Scientist: The target is ThiS, a sulfur carrier protein from Shewanella. Its sequence is: MKVRQVVNEGITVIEIHINGEPHQLAATISLTKLLKARHIEPQSIAVVVNEIIIPRSQWPQHQCEMGDVIELFSAVAGG

The starting binder is a nanobody: EVQLVESGGGLVQPGGSLRLSCAASGRTGTINYSGWFRQAPGQEREFVALISVSDRQTDYSDSAKGRFTISRDNAKNTVYLQMNSLKPEDTGVYFCAAKSRGSKQYDYWGQGTQVTVSS

Here is the predicted structure of the unmutated complex.
């Protein structure tokens, strides 16, 4: 027996992995928005998606999709 | 595990060139990306360039693009940063870094090499 109380039809939950940890997104977002939401300084990192380096010039157009494996190659803050 | 040793830093006049080297030793087979970061006095460490070991795709910071070139010699496990048209703003300690597949716990860093651009 199904119990249906779908309150928000059309909402897509997208799971991505960032540095090996799962994250849920309500919708596809660009790499630029993803980094901003995580409070990451763009000048401190490089981004790899599915083992492919994504040049920073492409970040505003690159949409994160279901199943993406994202690796952030980040600087360690100096002391 | 993996040790990274940078070399090639020094004093150069504006407009000059330097080539940095980063030699990797140890269990280097797990490294899938190598790159360069830099830190000026009183500033946060910032990204300069990254290269993929397998397919040699690259990314550059806005400040490096067009002037710096990252490359890799797989036989020597060595990554290079060719820096041309150097400016005083490029002054800082340059760190080599390497990332192993799948985990932050495999990120490795060298000790840094000083680059000074001054007339």
């Amino acid at each position: 027996m199904k119990v249906r109380q779908v309150v928000n039809e059309g909402i897509t939950v997208i799971e991505i992995h960032i540095n090996g940890e799962p994250h849920q997104l309500a919708a596809t977002i660009s790499l630029t928005k993803l980094l901003k939401a995580r409070h990451i300084e763009p000048q401190s990192i490089a981004v790899v998606v599915n083992e492919i380096i994504i040049p920073r010039s492409q970040w505003p157009q690159h949409q994160c999709e279901m199943g993406d494996v994202i690796e952030l190659f980040s600087a360690v803050a100096g002391g | 595990e993996v040790q990274l040793v940078e070399s090639g830093g020094g004093l150069v006049q504006p407009g000059g060139s330097l080539r940095l080297s980063c030699a990797a030793s140890g269990r280097t087979g797990t490294i899938n990306y190598s790159g360069w970061f830099r830190q000026a006095p009183g500033q946060e460490r910032e990204f300069v360039a990254l290269i993929s070991v397998s397919d040699r795709q690259t990314d550059y910071s806005d400040s490096a693009k067009g002037r710096f070139t990252i490359s890799r010699d797989n036989a020597k496990n060595t990554v290079y940063l060719q820096m041309n048209s150097l400016k005083p703003e490029d002054t800082g300690v340059y760190f080599c870094a390497a990332k192993s597949r799948g985990s932050k716990q495999y990120d490795y860093w060298g000790q840094g090499t000083q680059v000074t651009v001054s007339s």

Where does it sit?

Colleague: Numbering each chain sequentially, the site spans target Q43 to W59 and E71 to A75. Its hydrophobic patch, including A46, V48, I53 and F73, is bordered by charged E51, R56 and E71. All structures and binding outcomes here come from computer prediction, not measurement.

Scientist: Take L50A+Q57S, in CDR2. Binder L50 touches target A46, I53 and F73, while Q57 rests on target I53 and hydrogen-bonds to its backbone. Is this mutant a stronger binder than the start?

Colleague: Yes, it is predicted stronger and becomes the incumbent, the design we build on. A50 touches only target F73, while binder S57 keeps both interactions with I53. Binder Y33 now leans on target E51 instead of bonding to its backbone. Smaller side chains may ease the fit, though neither mutation is isolated.

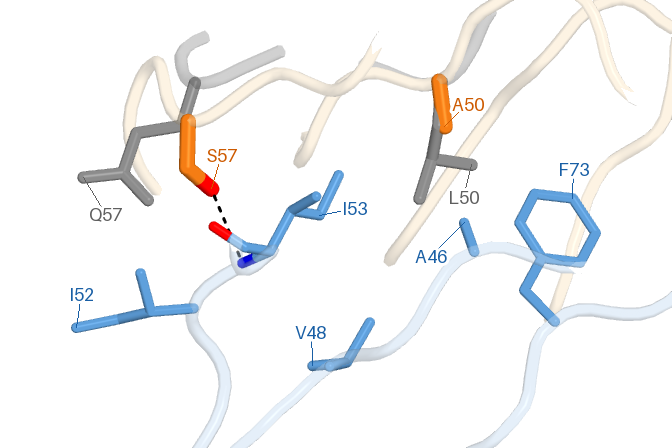
L50A+Q57S, with old side chains gray, new ones orange, and target residues including A46, I53 and F73 blue. These views use one predicted model apiece and draw its polar contacts as dashes; the text goes by what most predictions agree on, which may be fewer bonds.

Scientist: A50P replaces that alanine against target F73. Does it hold on more tightly?

Colleague: Seemingly not; its modelled grip loosens. Proline trades F73 for target A46 and I53. Binder K65 gains a hydrogen bond to target S57, but binder F37 loses target F73 and S74. The rigid ring may disturb neighbouring packing.

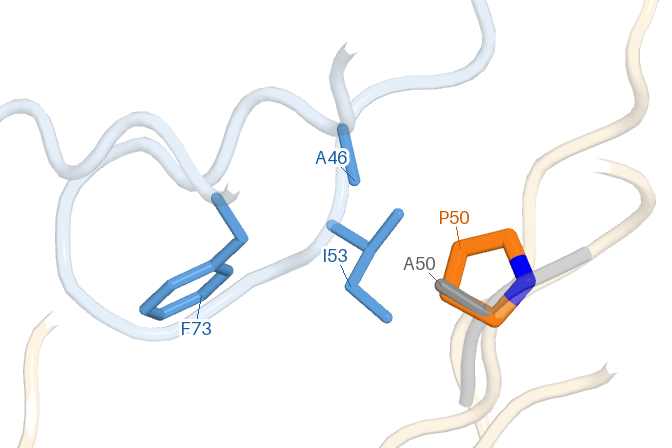
A50P beside target A46, I53 and F73.

Scientist: In CDR2, T58 grazes target I53 and P55. Binder D59 touches P55 and engages target R56 through a salt bridge and a hydrogen bond to its backbone. Does T58S+D59Y strengthen or weaken the complex?

Colleague: It weakens the predicted complex greatly, leaving no reliable placement. Losing the aspartate's charge pairing is a plausible cause.

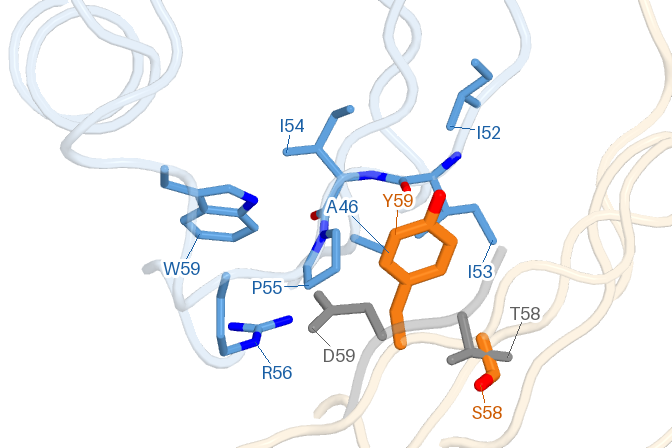
T58S+D59Y overlaid on the earlier pose, near target I53, P55 and R56.

Scientist: S34, in CDR1, only brushes target F73, while D59 pairs with target R56. Assess whether S34R+D59A damages binding.

Colleague: It does; predicted binding suffers badly, and the arrangement is uncertain. Alanine cannot form the salt bridge, and arginine may crowd its surroundings.

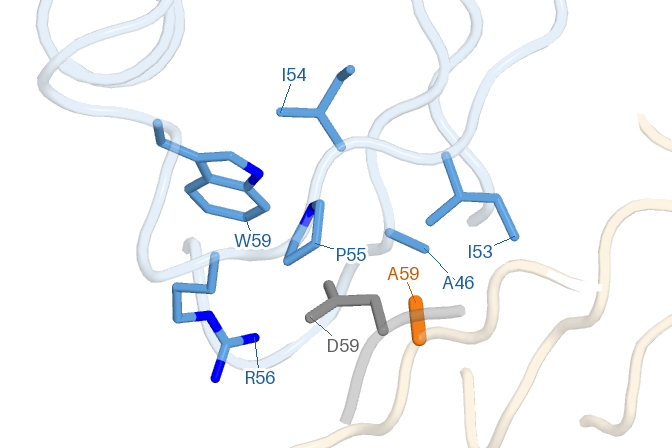
D59A near target P55, R56 and W59.

Scientist: S34I+K104E changes two marginal contacts, S34 with target F73 and CDR3's K104 with target N19. Is it stronger than the incumbent?

Colleague: No, it is computed to be far weaker, with no dependable pose. Those faint contacts don't explain the loss.

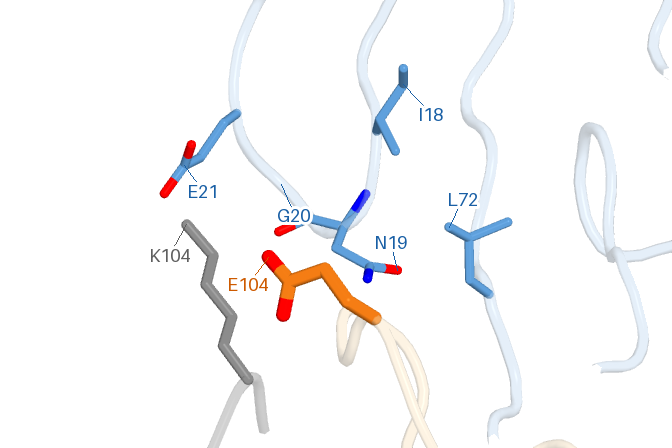
K104E overlaid on the earlier pose, near target N19, G20 and E21.

Scientist: Y33, in CDR1, lies against target V48, E51, I53 and F73. Does Y33R hold on more tightly?

Colleague: Seemingly not; the predicted grip loosens drastically, and no clear pose emerges. An aromatic ring probably suits this mostly hydrophobic surface better than a flexible, charged chain.

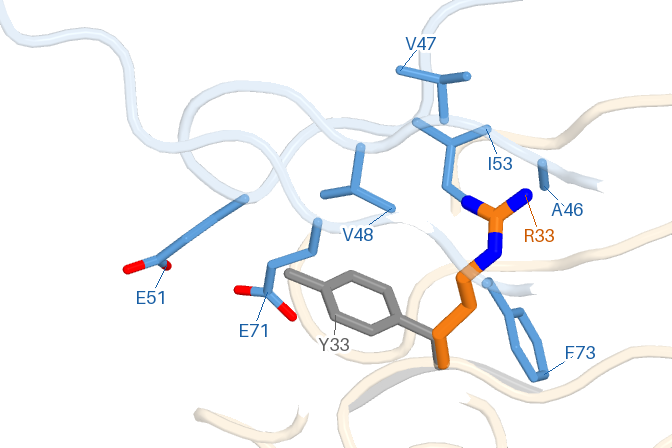
Y33R overlaid on the earlier pose, near target V48, I53 and F73.

Scientist: Does D59Y alone, replacing the partner of target R56, strengthen or weaken the complex?

Colleague: It weakens the modelled complex severely, leaving its geometry unresolved. So this mutation is harmful even without T58S, probably because tyrosine lacks the compact, negatively charged group that engages the arginine.

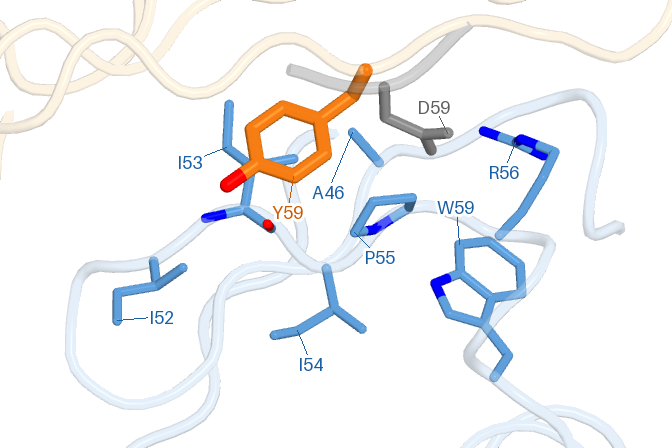
D59Y overlaid on the earlier pose, near target P55 and R56.

Scientist: Binder Y33 covers the hydrophobic patch, and binder S57 bonds to the backbone of target I53. Assess whether Y33P+S57D damages binding.

Colleague: It does; expected binding falls steeply, with no trustworthy pose. Proline removes the aromatic surface and constrains the backbone, though the added charge could also contribute.

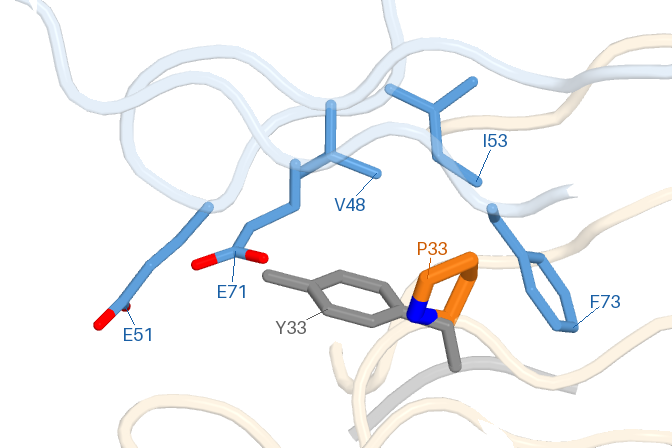
Y33P beside target V48, I53 and F73.

Scientist: A50S+D59S alters the contacts with target F73 and R56, respectively. Is this a stronger binder?

Colleague: No, it is predicted much weaker and cannot be placed reliably. Serine can hydrogen-bond but cannot replace aspartate's charge, and a hydroxyl beside F73 may be unwelcome too.

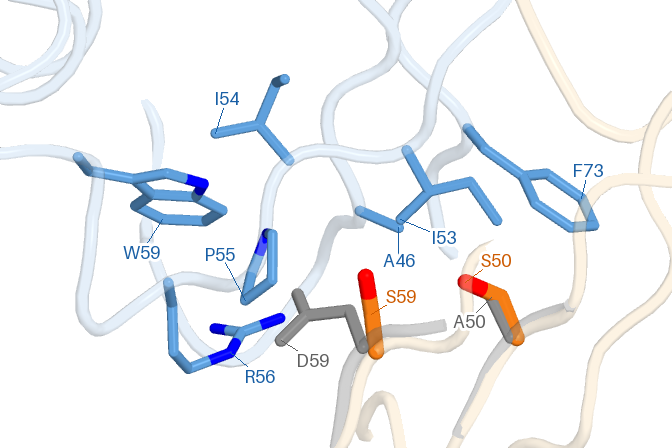
A50S+D59S overlaid on the earlier pose, near target R56 and F73.

Scientist: Y33K+K99M replaces the tyrosine on the hydrophobic patch and a CDR3 lysine touching target E71 and F73. Does it grip more tightly?

Colleague: Seemingly not; its computed hold is far looser, without a settled pose. Losing the ring again may be enough, so methionine's effect is unknown.

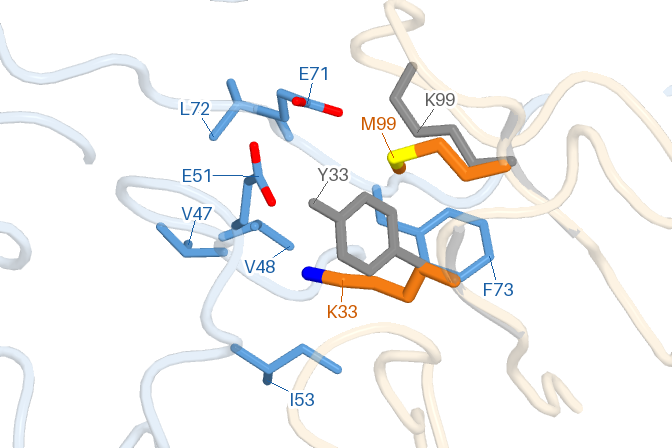
Y33K+K99M overlaid on the earlier pose, near target V48, E71 and F73.

Scientist: Binder T58 just skims target I53 and P55. Does T58I strengthen or weaken the complex?

Colleague: It strengthens it in the prediction, joining L50A+Q57S in the incumbent. Isoleucine skims the same two residues, so the contacts don't explain the gain.

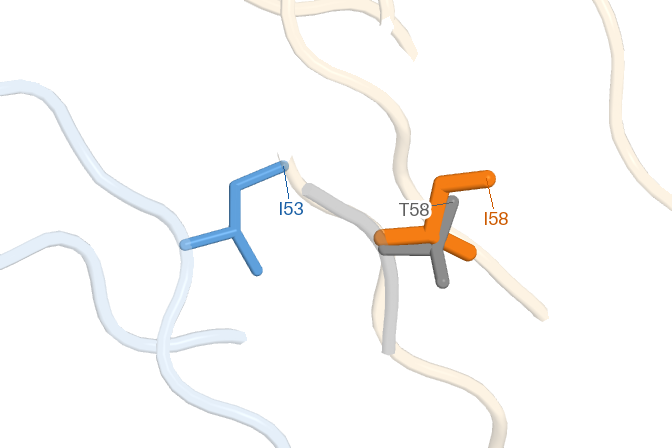
T58I beside target I53.

Scientist: Neither T30 in CDR1 nor D107 in CDR3 touches the target consistently. Assess whether T30S+D107A damages binding.

Colleague: It does; modelled binding suffers heavily, and the placement becomes uncertain. Direct contacts offer no explanation, though these residues might support the loops' shapes.

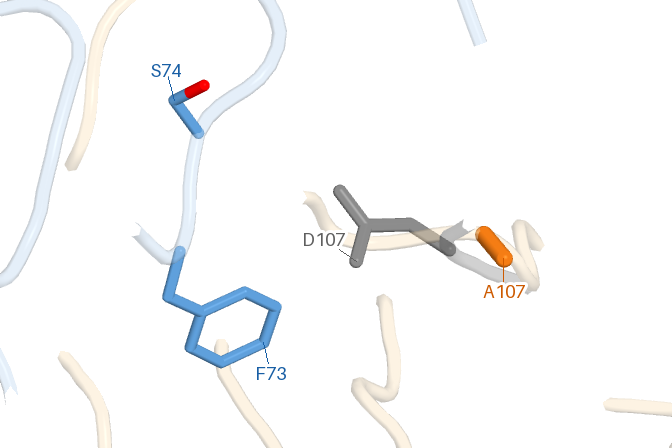
D107A overlaid on the earlier pose, near target F73 and S74.

Scientist: Binder S34 brushes target F73, and S54 in CDR2 has no regular partner. Is S34M+S54K stronger than the incumbent?

Colleague: Yes, it is predicted stronger, and both mutations carry forward. M34 still only brushes F73, while K54 just reaches target E51. Charge attraction may help, but the two effects cannot be separated.

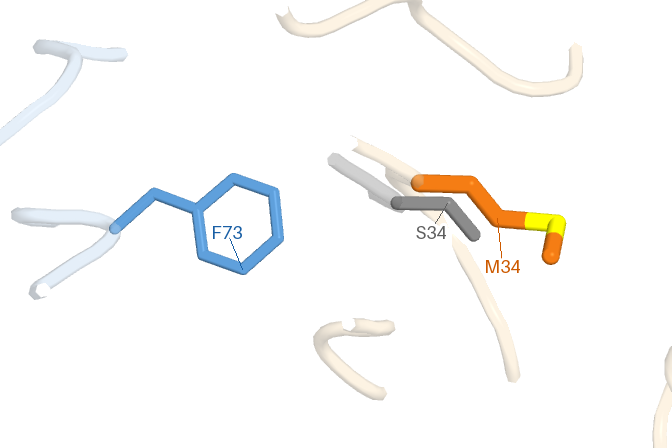
S34M beside target F73.

Scientist: D59N+S103D changes the partner of target R56 and a CDR3 serine grazing target N19 and G20. Does it hold on more tightly?

Colleague: Seemingly not; the modelled grip slackens sharply, with no convincing pose. Asparagine keeps aspartate's size without its charge, suggesting that charge matters, although S103D may share the blame.

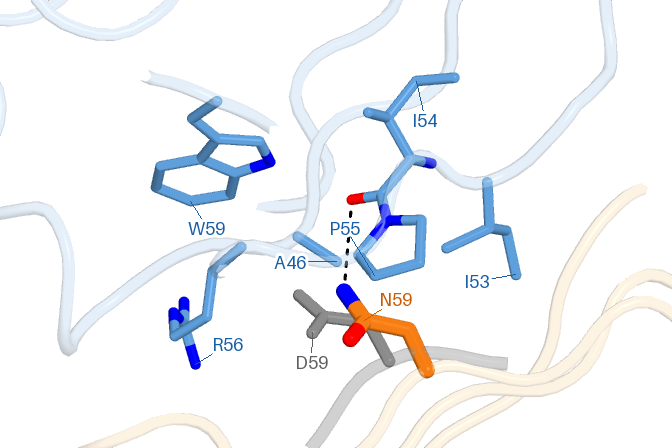
D59N near target P55, R56 and W59.

Scientist: Y33R+D59V alters the contacts with both the hydrophobic patch and target R56. Does it strengthen or weaken the complex?

Colleague: It greatly weakens the computed complex, leaving no reliable contacts to read. Removing both the aromatic ring and the salt bridge is the likely reason.

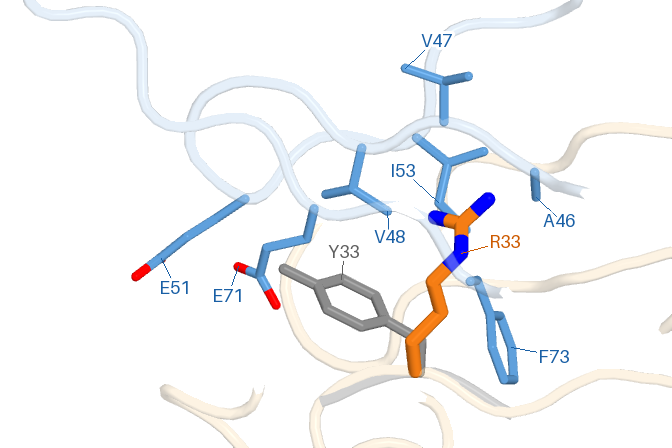
Y33R overlaid on the earlier pose, near target V48, I53 and F73.

Scientist: N32 in CDR1 and D55 in CDR2 lack lasting target contacts. Assess whether N32R+D55N damages binding.

Colleague: It doesn't; predicted binding improves, making this the incumbent. R32 forms a salt bridge with target E71, and N55 hydrogen-bonds to the backbone of target E51. Binder Y33 also bonds to E71, and binder S57 meets target I52. Adding a positive charge and removing a negative one probably suits these acidic neighbours.

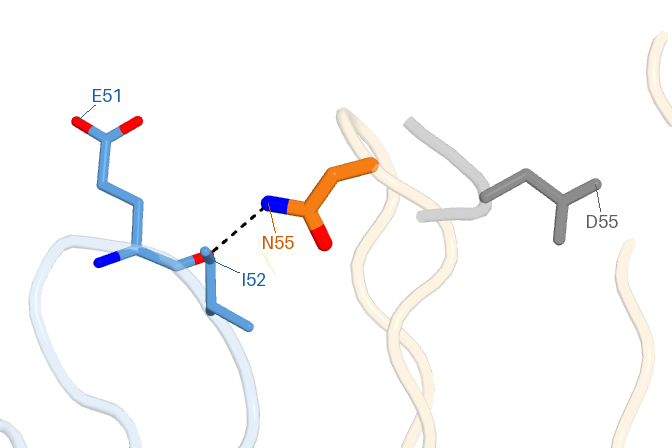
D55N near target E51 and I52, with the old binder overlaid on the new pose.

Scientist: Binder K99 now rests against target F73. Is K99I a stronger binder?

Colleague: No, it is predicted far weaker. Isoleucine still touches F73, and binder K65 and Y106 gain contacts with target S57 and S74. However, binder Y33 loses its bond to target E71, while binder F37 and R45 lose target S74 and A75, respectively. The branched, uncharged side chain may shift the interface.

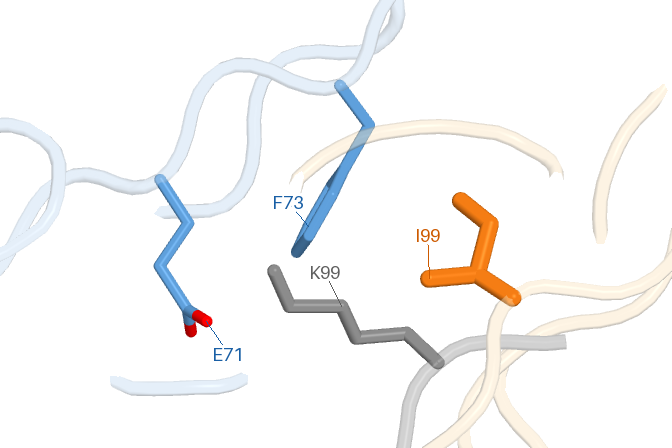
K99I beside target E71 and F73.

Scientist: Which design comes out best overall?

Colleague: The one carrying N32R+S34M+L50A+S54K+D55N+Q57S+T58I, predicted to bind far better than the start. Its confidently modelled interface includes a salt bridge from K54 to target E51. Its sequence is: EVQLVESGGGLVQPGGSLRLSCAASGRTGTIRYMGWFRQAPGQEREFVAAISVKNRSIDYSDSAKGRFTISRDNAKNTVYLQMNSLKPEDTGVYFCAAKSRGSKQYDYWGQGTQVTVSS

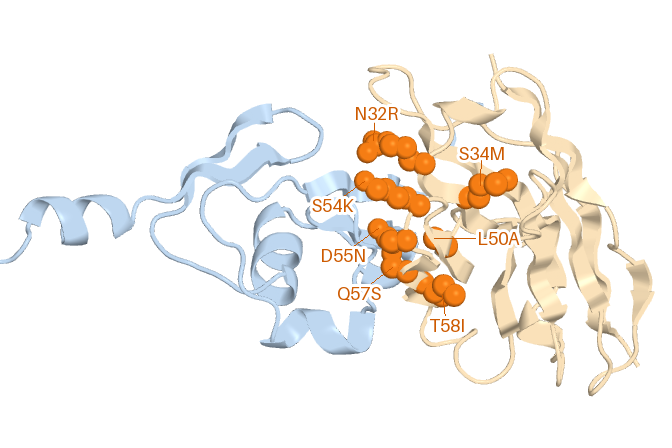
The final complex, with the target pale blue, the binder pale orange and side chains differing from the start as orange spheres.

Scientist: So what does this target want from a binder?

Colleague: The predictions favor two binder anchors: aromatic Y33 over target V48, I53 and F73, and negatively charged D59 against target R56. Around them, they favor positive side chains at binder 32 and 54, facing target E71 and E51, and neutral hydrogen-bonders at binder 55 and 57, reaching the target backbone. Those preferences, like alanine at 50 and methionine at 34, come from paired mutations, whereas isoleucine at 58 helps by itself. Framework F37, R45, F47 and Y60 also contact the target, but alternatives there are untested.

The predictions argue against removing either anchor, putting proline at binder 50 or swapping K99 for isoleucine. They also counsel care with loop residues that hardly touch the target, since changing those can be costly too.